Interviewer: The target is a DsrE family protein from Levilactobacillus, and the site is a surface of helices, loops and neighboring strands. The binder is a nanobody, numbered sequentially along its chain.

Target sequence: MKLGVILESKDPETVWNALRFGVAGLEAGHAVHLFLMGGGVELATAGNARYDVTGELTRFETAGGTVLACGTCLKNRHLPSSPDCPAGTMTDCVDLVVWADKTVTF

Starting nanobody: QLQLVESGGGLVQAGGSLRLSCTASGSTYTMGWFRQGPGKEREFVAYINVDGGKTYYADSVKGRFTISRDNAKNTLYLQMNSLKSEDTAVYYCAATDAKDKYGDPVWGKGTRVTVSS

Backbone model:
Amino acid sequence: MKLGVILESKDPETVWNALRFGVAGLEAGHAVHLFLMGGGVELATAGNARYDVTGELTRFETAGGTVLACGTCLKNRHLPSSPDCPAGTMTDCVDLVVWADKTVTF
Amino acid sequence: QLQLVESGGGLVQAGGSLRLSCTASGSTYTMGWFRQGPGKEREFVAYINVDGGKTYYADSVKGRFTISRDNAKNTLYLQMNSLKSEDTAVYYCAATDAKDKYGDPVWGKGTRVTVSS
């Protein structure tokens, strides 16, 4: 099954659970692609001592999960893109939804 | 079309060791092992990233199984040590095509492992 995950929040627990959902999907043998928009583009700094976002992101990427971030949302926050989290467009988000069998927003 | 062929399954006594291989017909991105025991749903065993630098295991096999890959041979390995009866399953190789790392994973037909007491 193809799962599209959209993350709109920088809340540490929300980000952590979005990544946990993604990892569980990958462990079930699904393909999982994650699109970041709004507060979600702050994913790299969202974690804390209670919610280990960095650890979950590492598991997600090791298992073949992919991440794409809204370029406009990054620009509005003066945040860079990276090779591991490249910038994308709203067209890419639509393409993710069309690609997916199911989508989930966090 | 990327194709995967598992080998190395067989009958082994509890406490023993076995090494599974999976040969891919072309270059692969992420690769992994899954297994399906009698009367059970297929479950995750291990993942390895494209260059082999990062690995990730199910809790039930951590410390006993080691995933590795040889990209020059397009081959994935699973070294299984300290085997238990609950490790009895058909073991499946999964991989994504390096030419389409965002595509659906491809699956092998599986290799049977039976662990006897």

What kind of evidence is this?

Designer: The structures are computer models, and each effect on binding is a prediction drawn from them, with nothing measured.

Interviewer: The first trial changes the nanobody's Tyr56, just past CDR2, to Trp. What happens?

Designer: It is predicted to weaken binding greatly. Tyr56 lies against the target's Val23, Glu27, Arg59, Thr62 and Ala63, and hydrogen-bonds to Glu27. Tryptophan, bulkier and without the hydroxyl, yields no reliable pose.

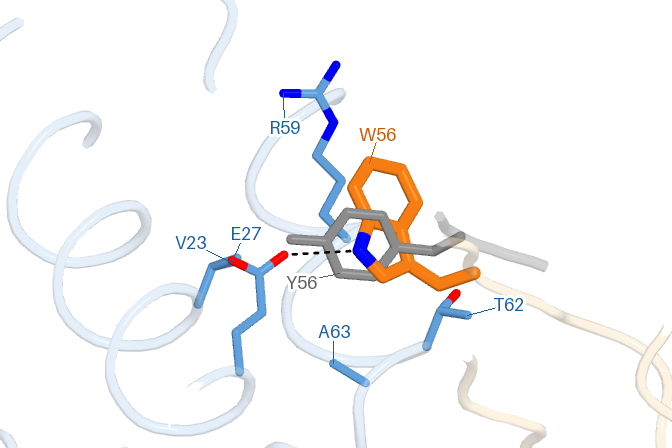
Tyr56 to Trp, with the old side chain gray, the new one orange, and target Val23, Glu27, Arg59, Thr62 and Ala63 blue. The close-ups each come from a single predicted structure, whose polar contacts are dashed; a bond that most other predictions lack is treated as absent in the text.

Interviewer: What about Tyr56 to Leu with Tyr47 to Leu, just before CDR2?

Designer: Predicted binding weakens sharply. Tyr47 touches target Leu26 and Ala63 and hydrogen-bonds to the Leu26 backbone. The leucines remove both rings and both hydroxyls, and the nanobody cannot be placed with confidence. Either mutation could be responsible.

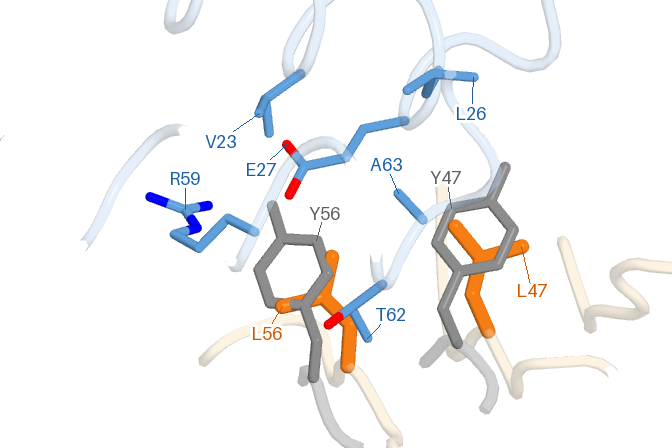
Tyr47 to Leu and Tyr56 to Leu, near target Leu26, Glu27, Thr62 and Ala63.

Interviewer: And Thr30 to His, in CDR1?

Designer: This too is predicted to weaken binding greatly. Thr30 rests against target Ala63 and Gly64, where a helix ends. Histidine gives no dependable pose, perhaps because a ring is too large there.

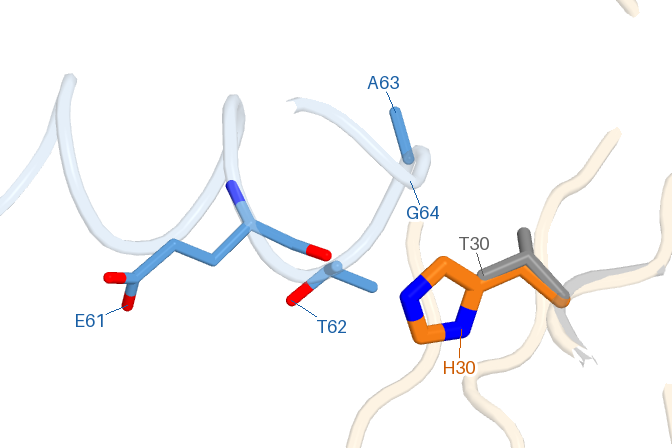
Thr30 to His, overlaid on the earlier pose beside target Glu61 through Gly64.

Interviewer: How about Lys54 to Gln, Tyr56 to Ile and Asp104 to Ala?

Designer: Together they are predicted to weaken binding severely, and the pose becomes uncertain. Beforehand, Lys54 in CDR2 touches target Thr62, and Asp104 in CDR3 touches target Lys2. Losing Tyr56 again is a plausible cause, but this trial doesn't isolate it.

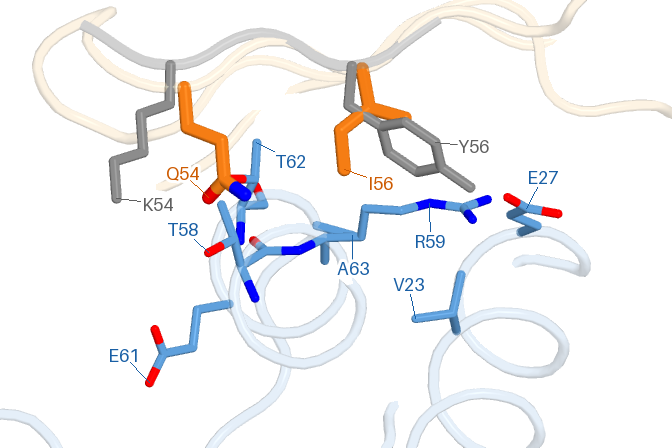
Tyr56 to Ile and Lys54 to Gln, overlaid on the earlier pose near target Glu27, Thr58 and Thr62.

Interviewer: Within CDR3, what do Asp100 to Arg and Tyr102 to Phe do?

Designer: They are predicted to weaken binding greatly. Asp100 has no consistent target contact, while Tyr102 meets target His33 and Thr66. With no trustworthy pose for the variant, contacts cannot say whether the charge reversal or the lost hydroxyl matters.

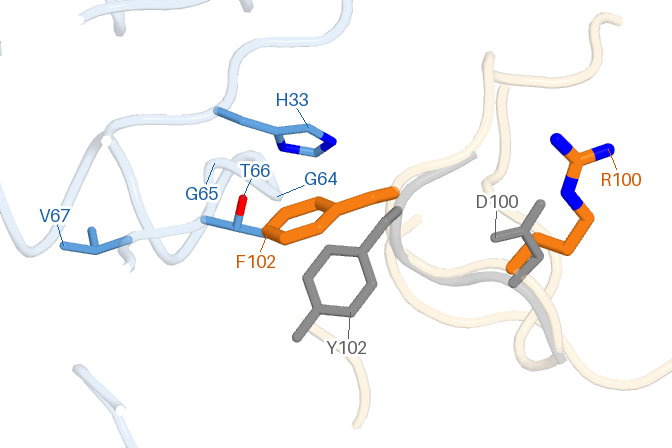
Asp100 to Arg and Tyr102 to Phe, overlaid on the earlier pose near target His33 and Thr66.

Interviewer: Next are Thr30 to Ser and, in CDR3, Gly103 to Tyr and Pro105 to Arg.

Designer: These are predicted to strengthen binding greatly, and all three carry forward as the best design so far. Where threonine only touched, Ser30 hydrogen-bonds to the target backbone at Glu61, Thr62 and Gly64. Pro105 only grazed the target, but Arg105 bonds to its backbone at Leu26 and Ala63. Tyr103 adds contact with target Thr66.

Elsewhere, Lys101 gains a salt bridge to target Asp95, and Asp104 trades target Lys2 for a hydrogen bond to Trp99. Helix ends expose backbone carbonyls, which may suit donors like serine and arginine, though no single mutation can take the credit.

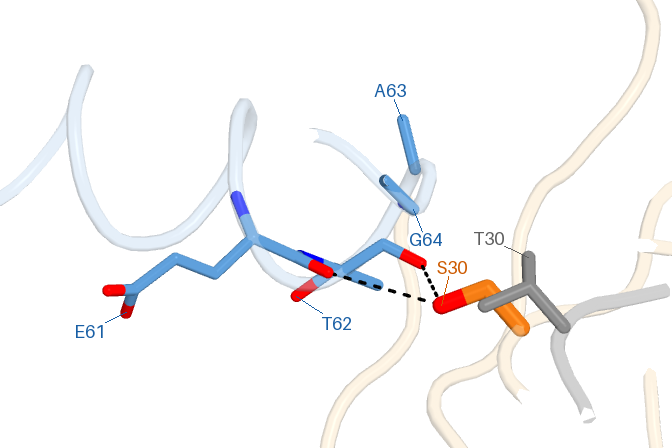
Thr30 to Ser, beside target Glu61, Thr62, Ala63 and Gly64.

Interviewer: From there, what about Tyr29 to Leu, Ser30 to Tyr and Ile48 to Val?

Designer: Binding is predicted to weaken sharply. Tyr29 lies against target Gly64, Ile48 only brushes target Thr62, and Ser30 supplies those backbone bonds. The variant has no convincing pose. Crowding at position 30 is one possible reason.

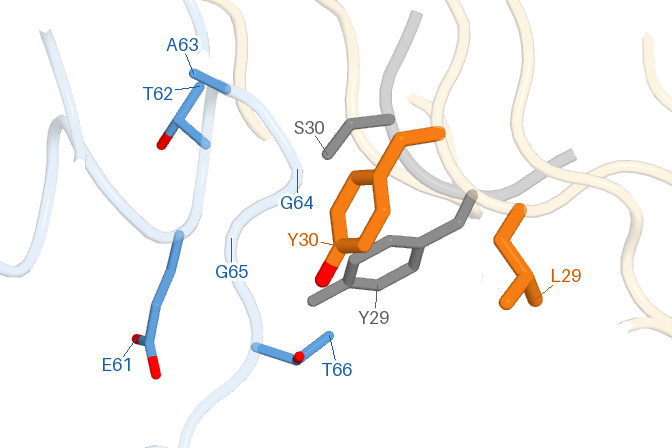
Tyr29 to Leu and Ser30 to Tyr, beside target Glu61 through Thr66.

Interviewer: And Thr96 to Val, at the base of CDR3?

Designer: That is predicted to weaken binding greatly, with no reliable pose. Thr96 only skims target Gly64, which doesn't explain so large an effect. Valine is nearly the same size, so the hydroxyl may matter.

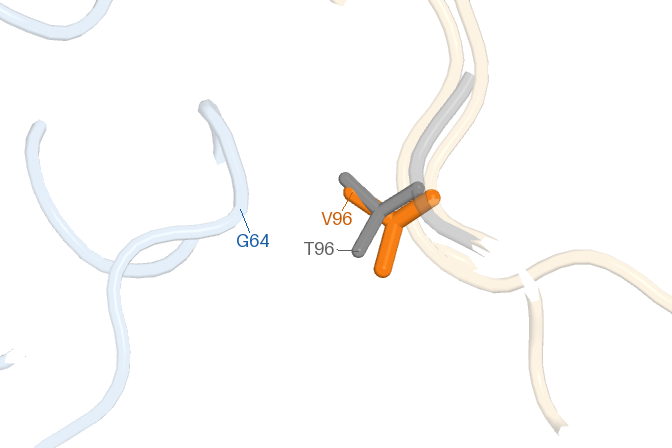
Thr96 to Val, beside target Gly64.

Interviewer: What happens with Tyr47 to Phe and Tyr102 to Phe?

Designer: The pair is predicted to strengthen binding and joins the best design so far. Phe47 gives up target Leu26, keeps Thr62 and Ala63, and picks up Glu27. Position 102 by now lies against target His33, Asp95, Leu96 and Trp99, and phenylalanine keeps those contacts while losing a hydrogen bond to the Leu96 backbone.

Burying a hydroxyl costs its bonds to water, so these may not have repaid that cost. The earlier loss with Phe102 may reflect Arg100 or the different surroundings.

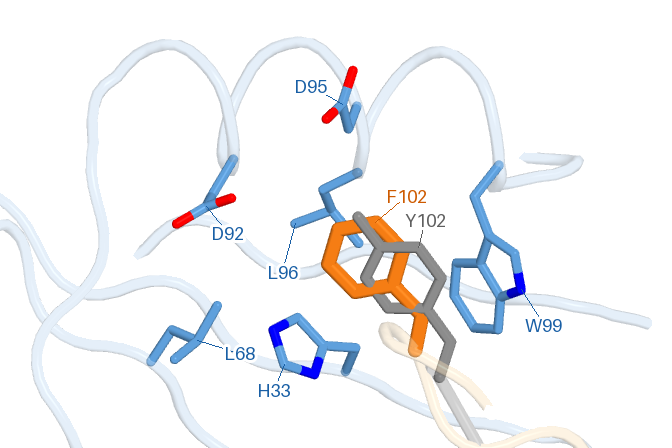
Tyr102 to Phe, among target His33, Leu68, Asp92, Asp95, Leu96 and Trp99.

Interviewer: And Phe47 to Tyr with Tyr103 to Pro?

Designer: Predicted binding is about unchanged, so neither is kept. Tyr47 regains its backbone bond to target Leu26, and Pro103 touches target Trp99 as well as Thr66. But Arg105 loses its bond to Leu26, and Asp104 its bond to Trp99, so gains and losses may cancel.

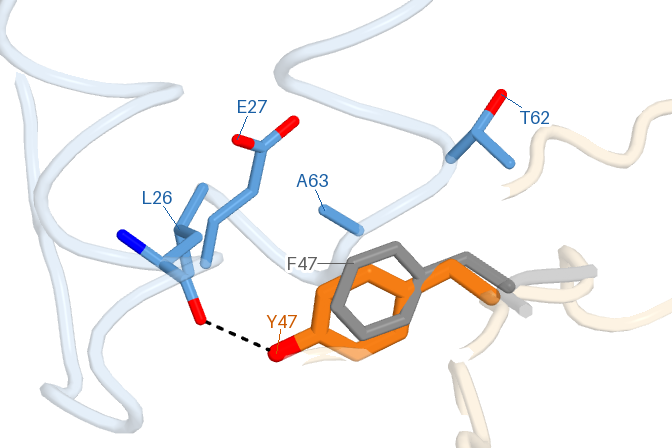
Phe47 to Tyr, beside target Leu26, Glu27, Thr62 and Ala63.

Interviewer: What does Arg105 to Leu do alone?

Designer: It is predicted to weaken binding. Arginine hydrogen-bonds to the target backbone at Leu26, His30 and Ala63, while leucine merely rests on target Gly29. Although Tyr103 gains a backbone bond to target His33, this spot seems to favor arginine's long reach and polar tip.

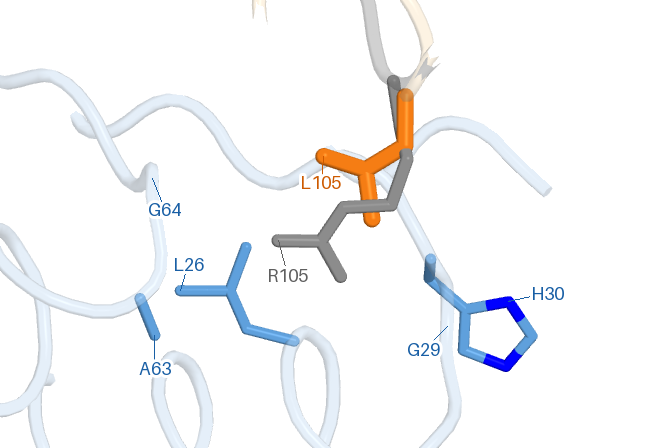
Arg105 to Leu, near target Leu26, Gly29, His30, Ala63 and Gly64.

Interviewer: How about Ser30 to Tyr with Ile48 to Leu?

Designer: A large weakening of binding is predicted. Tyr30 leans on target Glu61 and Gly64 but lacks serine's backbone bonds to Glu61 and Thr62. Position 48 hardly reaches target Thr62 either way, so position 30 is the likelier cause.

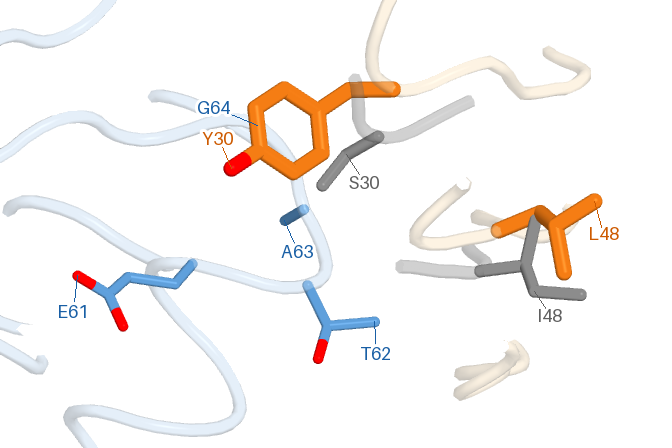
Ser30 to Tyr and Ile48 to Leu, beside target Glu61 through Gly64.

Interviewer: And Ala98 to Pro, in CDR3?

Designer: It is predicted to weaken binding greatly. Neither residue makes lasting contact with the target, yet the nanobody shifts and Asp104 loses its bond to target Trp99. Proline restricts the backbone, so it may reshape the loop.

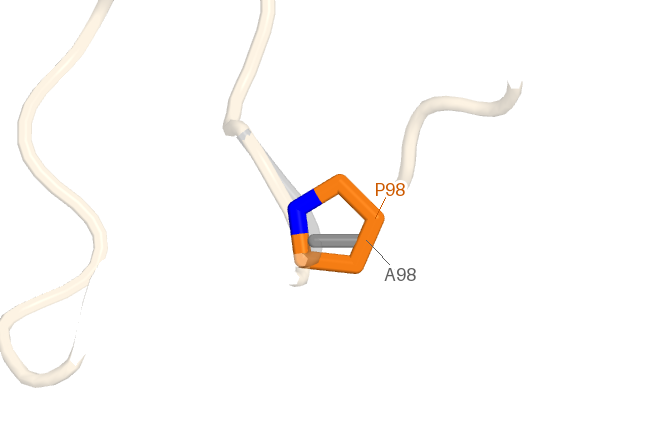
Ala98 to Pro, with the old binder overlaid on the new pose and no target residue close enough to draw.

Interviewer: What about Ser30 to Thr and Lys54 to Arg?

Designer: Predicted binding weakens sharply, and the nanobody sits differently. Thr30 loses serine's hold on the target backbone. Position 54 leaves target Thr62 for Leu57 and salt bridges with Glu61 and Asp84. Those bridges belong to another pose, so they don't simply add to the existing interface.

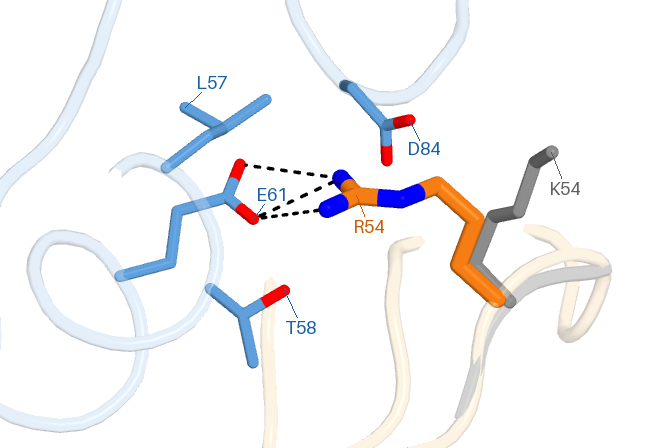
Lys54 to Arg, with the old binder overlaid on the new pose, near target Leu57, Thr58, Glu61 and Asp84.

Interviewer: And Tyr103 to Gly?

Designer: This is predicted to strengthen binding, so the best design so far takes back its original glycine. The ring's contact with target Thr66 gives way to a hydrogen bond from the nanobody's backbone to target His33. Glycine may let the loop settle more easily, and the earlier gain probably came from the mutations that accompanied Tyr103.

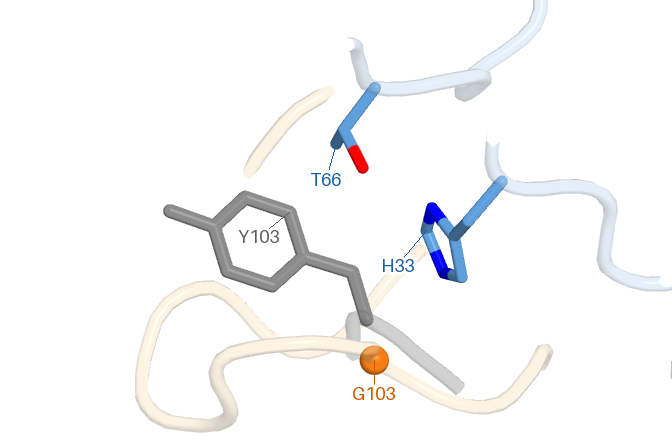
Tyr103 to Gly, beside target His33 and Thr66.

Interviewer: What comes of Phe47 to Thr with Asp104 to Met?

Designer: Binding is predicted to stay about level, and neither carries forward. Thr47 loses target Glu27 but bonds to the Thr62 backbone. Met104 lies against target Lys2 and Trp99, which aspartate here only grazes. Meanwhile Tyr56 loses its bond to Glu27, possibly offsetting the gains.

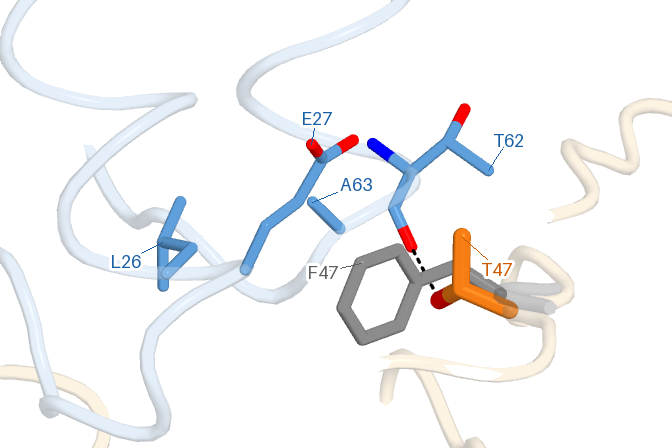
Phe47 to Thr, beside target Leu26, Glu27, Thr62 and Ala63.

Interviewer: And Ile48 to Tyr with Gly103 to Asp?

Designer: Predicted binding is essentially the same, so the best design so far stands. Position 48 still only brushes target Thr62, and Asp103 keeps the backbone bond to target His33, so that bond doesn't require glycine. Asn49 replaces Ser30 in bonding to target Glu61, while Lys101 loses its salt bridge to target Asp95.

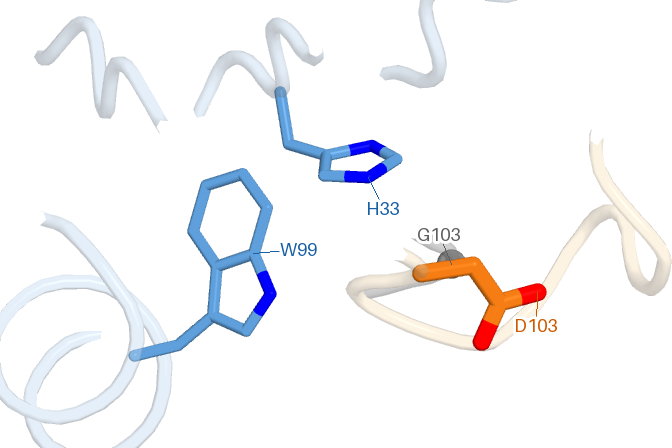
Gly103 to Asp, beside target His33 and Trp99.

Interviewer: Which design is best overall?

Designer: The one carrying Thr30 to Ser, Tyr47 to Phe, Tyr102 to Phe and Pro105 to Arg. Together these are predicted to strengthen binding greatly over the start, and the interface is modelled with confidence.

Final nanobody: QLQLVESGGGLVQAGGSLRLSCTASGSTYSMGWFRQGPGKEREFVAFINVDGGKTYYADSVKGRFTISRDNAKNTLYLQMNSLKSEDTAVYYCAATDAKDKFGDRVWGKGTRVTVSS

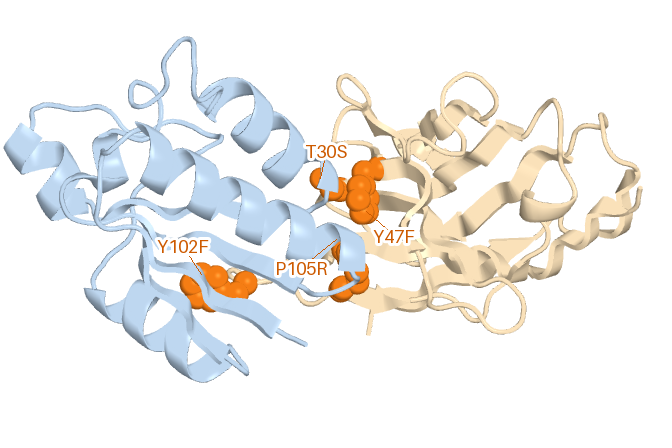
The final complex, with the target pale blue, the binder pale orange, and side chains that differ from the start as orange spheres.

Interviewer: So what does this target want from a binder?

Designer: The predictions favor hydrogen-bond donors facing the backbone around its helix ends: a small serine at nanobody position 30, arginine at 105, and threonine at 96, which bonds to target Gly64 in the final model. They favor Tyr56 spanning the helices and bonding to target Glu27, and Phe102 against target His33, Leu68, Leu96 and Trp99. Nearby, Lys101 pairs with target Asp92 and Asp95, though no trial changes it.

Phenylalanine at 47 and glycine at 103 are favored too, but both positions tolerate alternatives in combination with other mutations. The predictions argue against bulk at 30, replacing Tyr56, nonpolar side chains at 96 or 105, and proline at 98.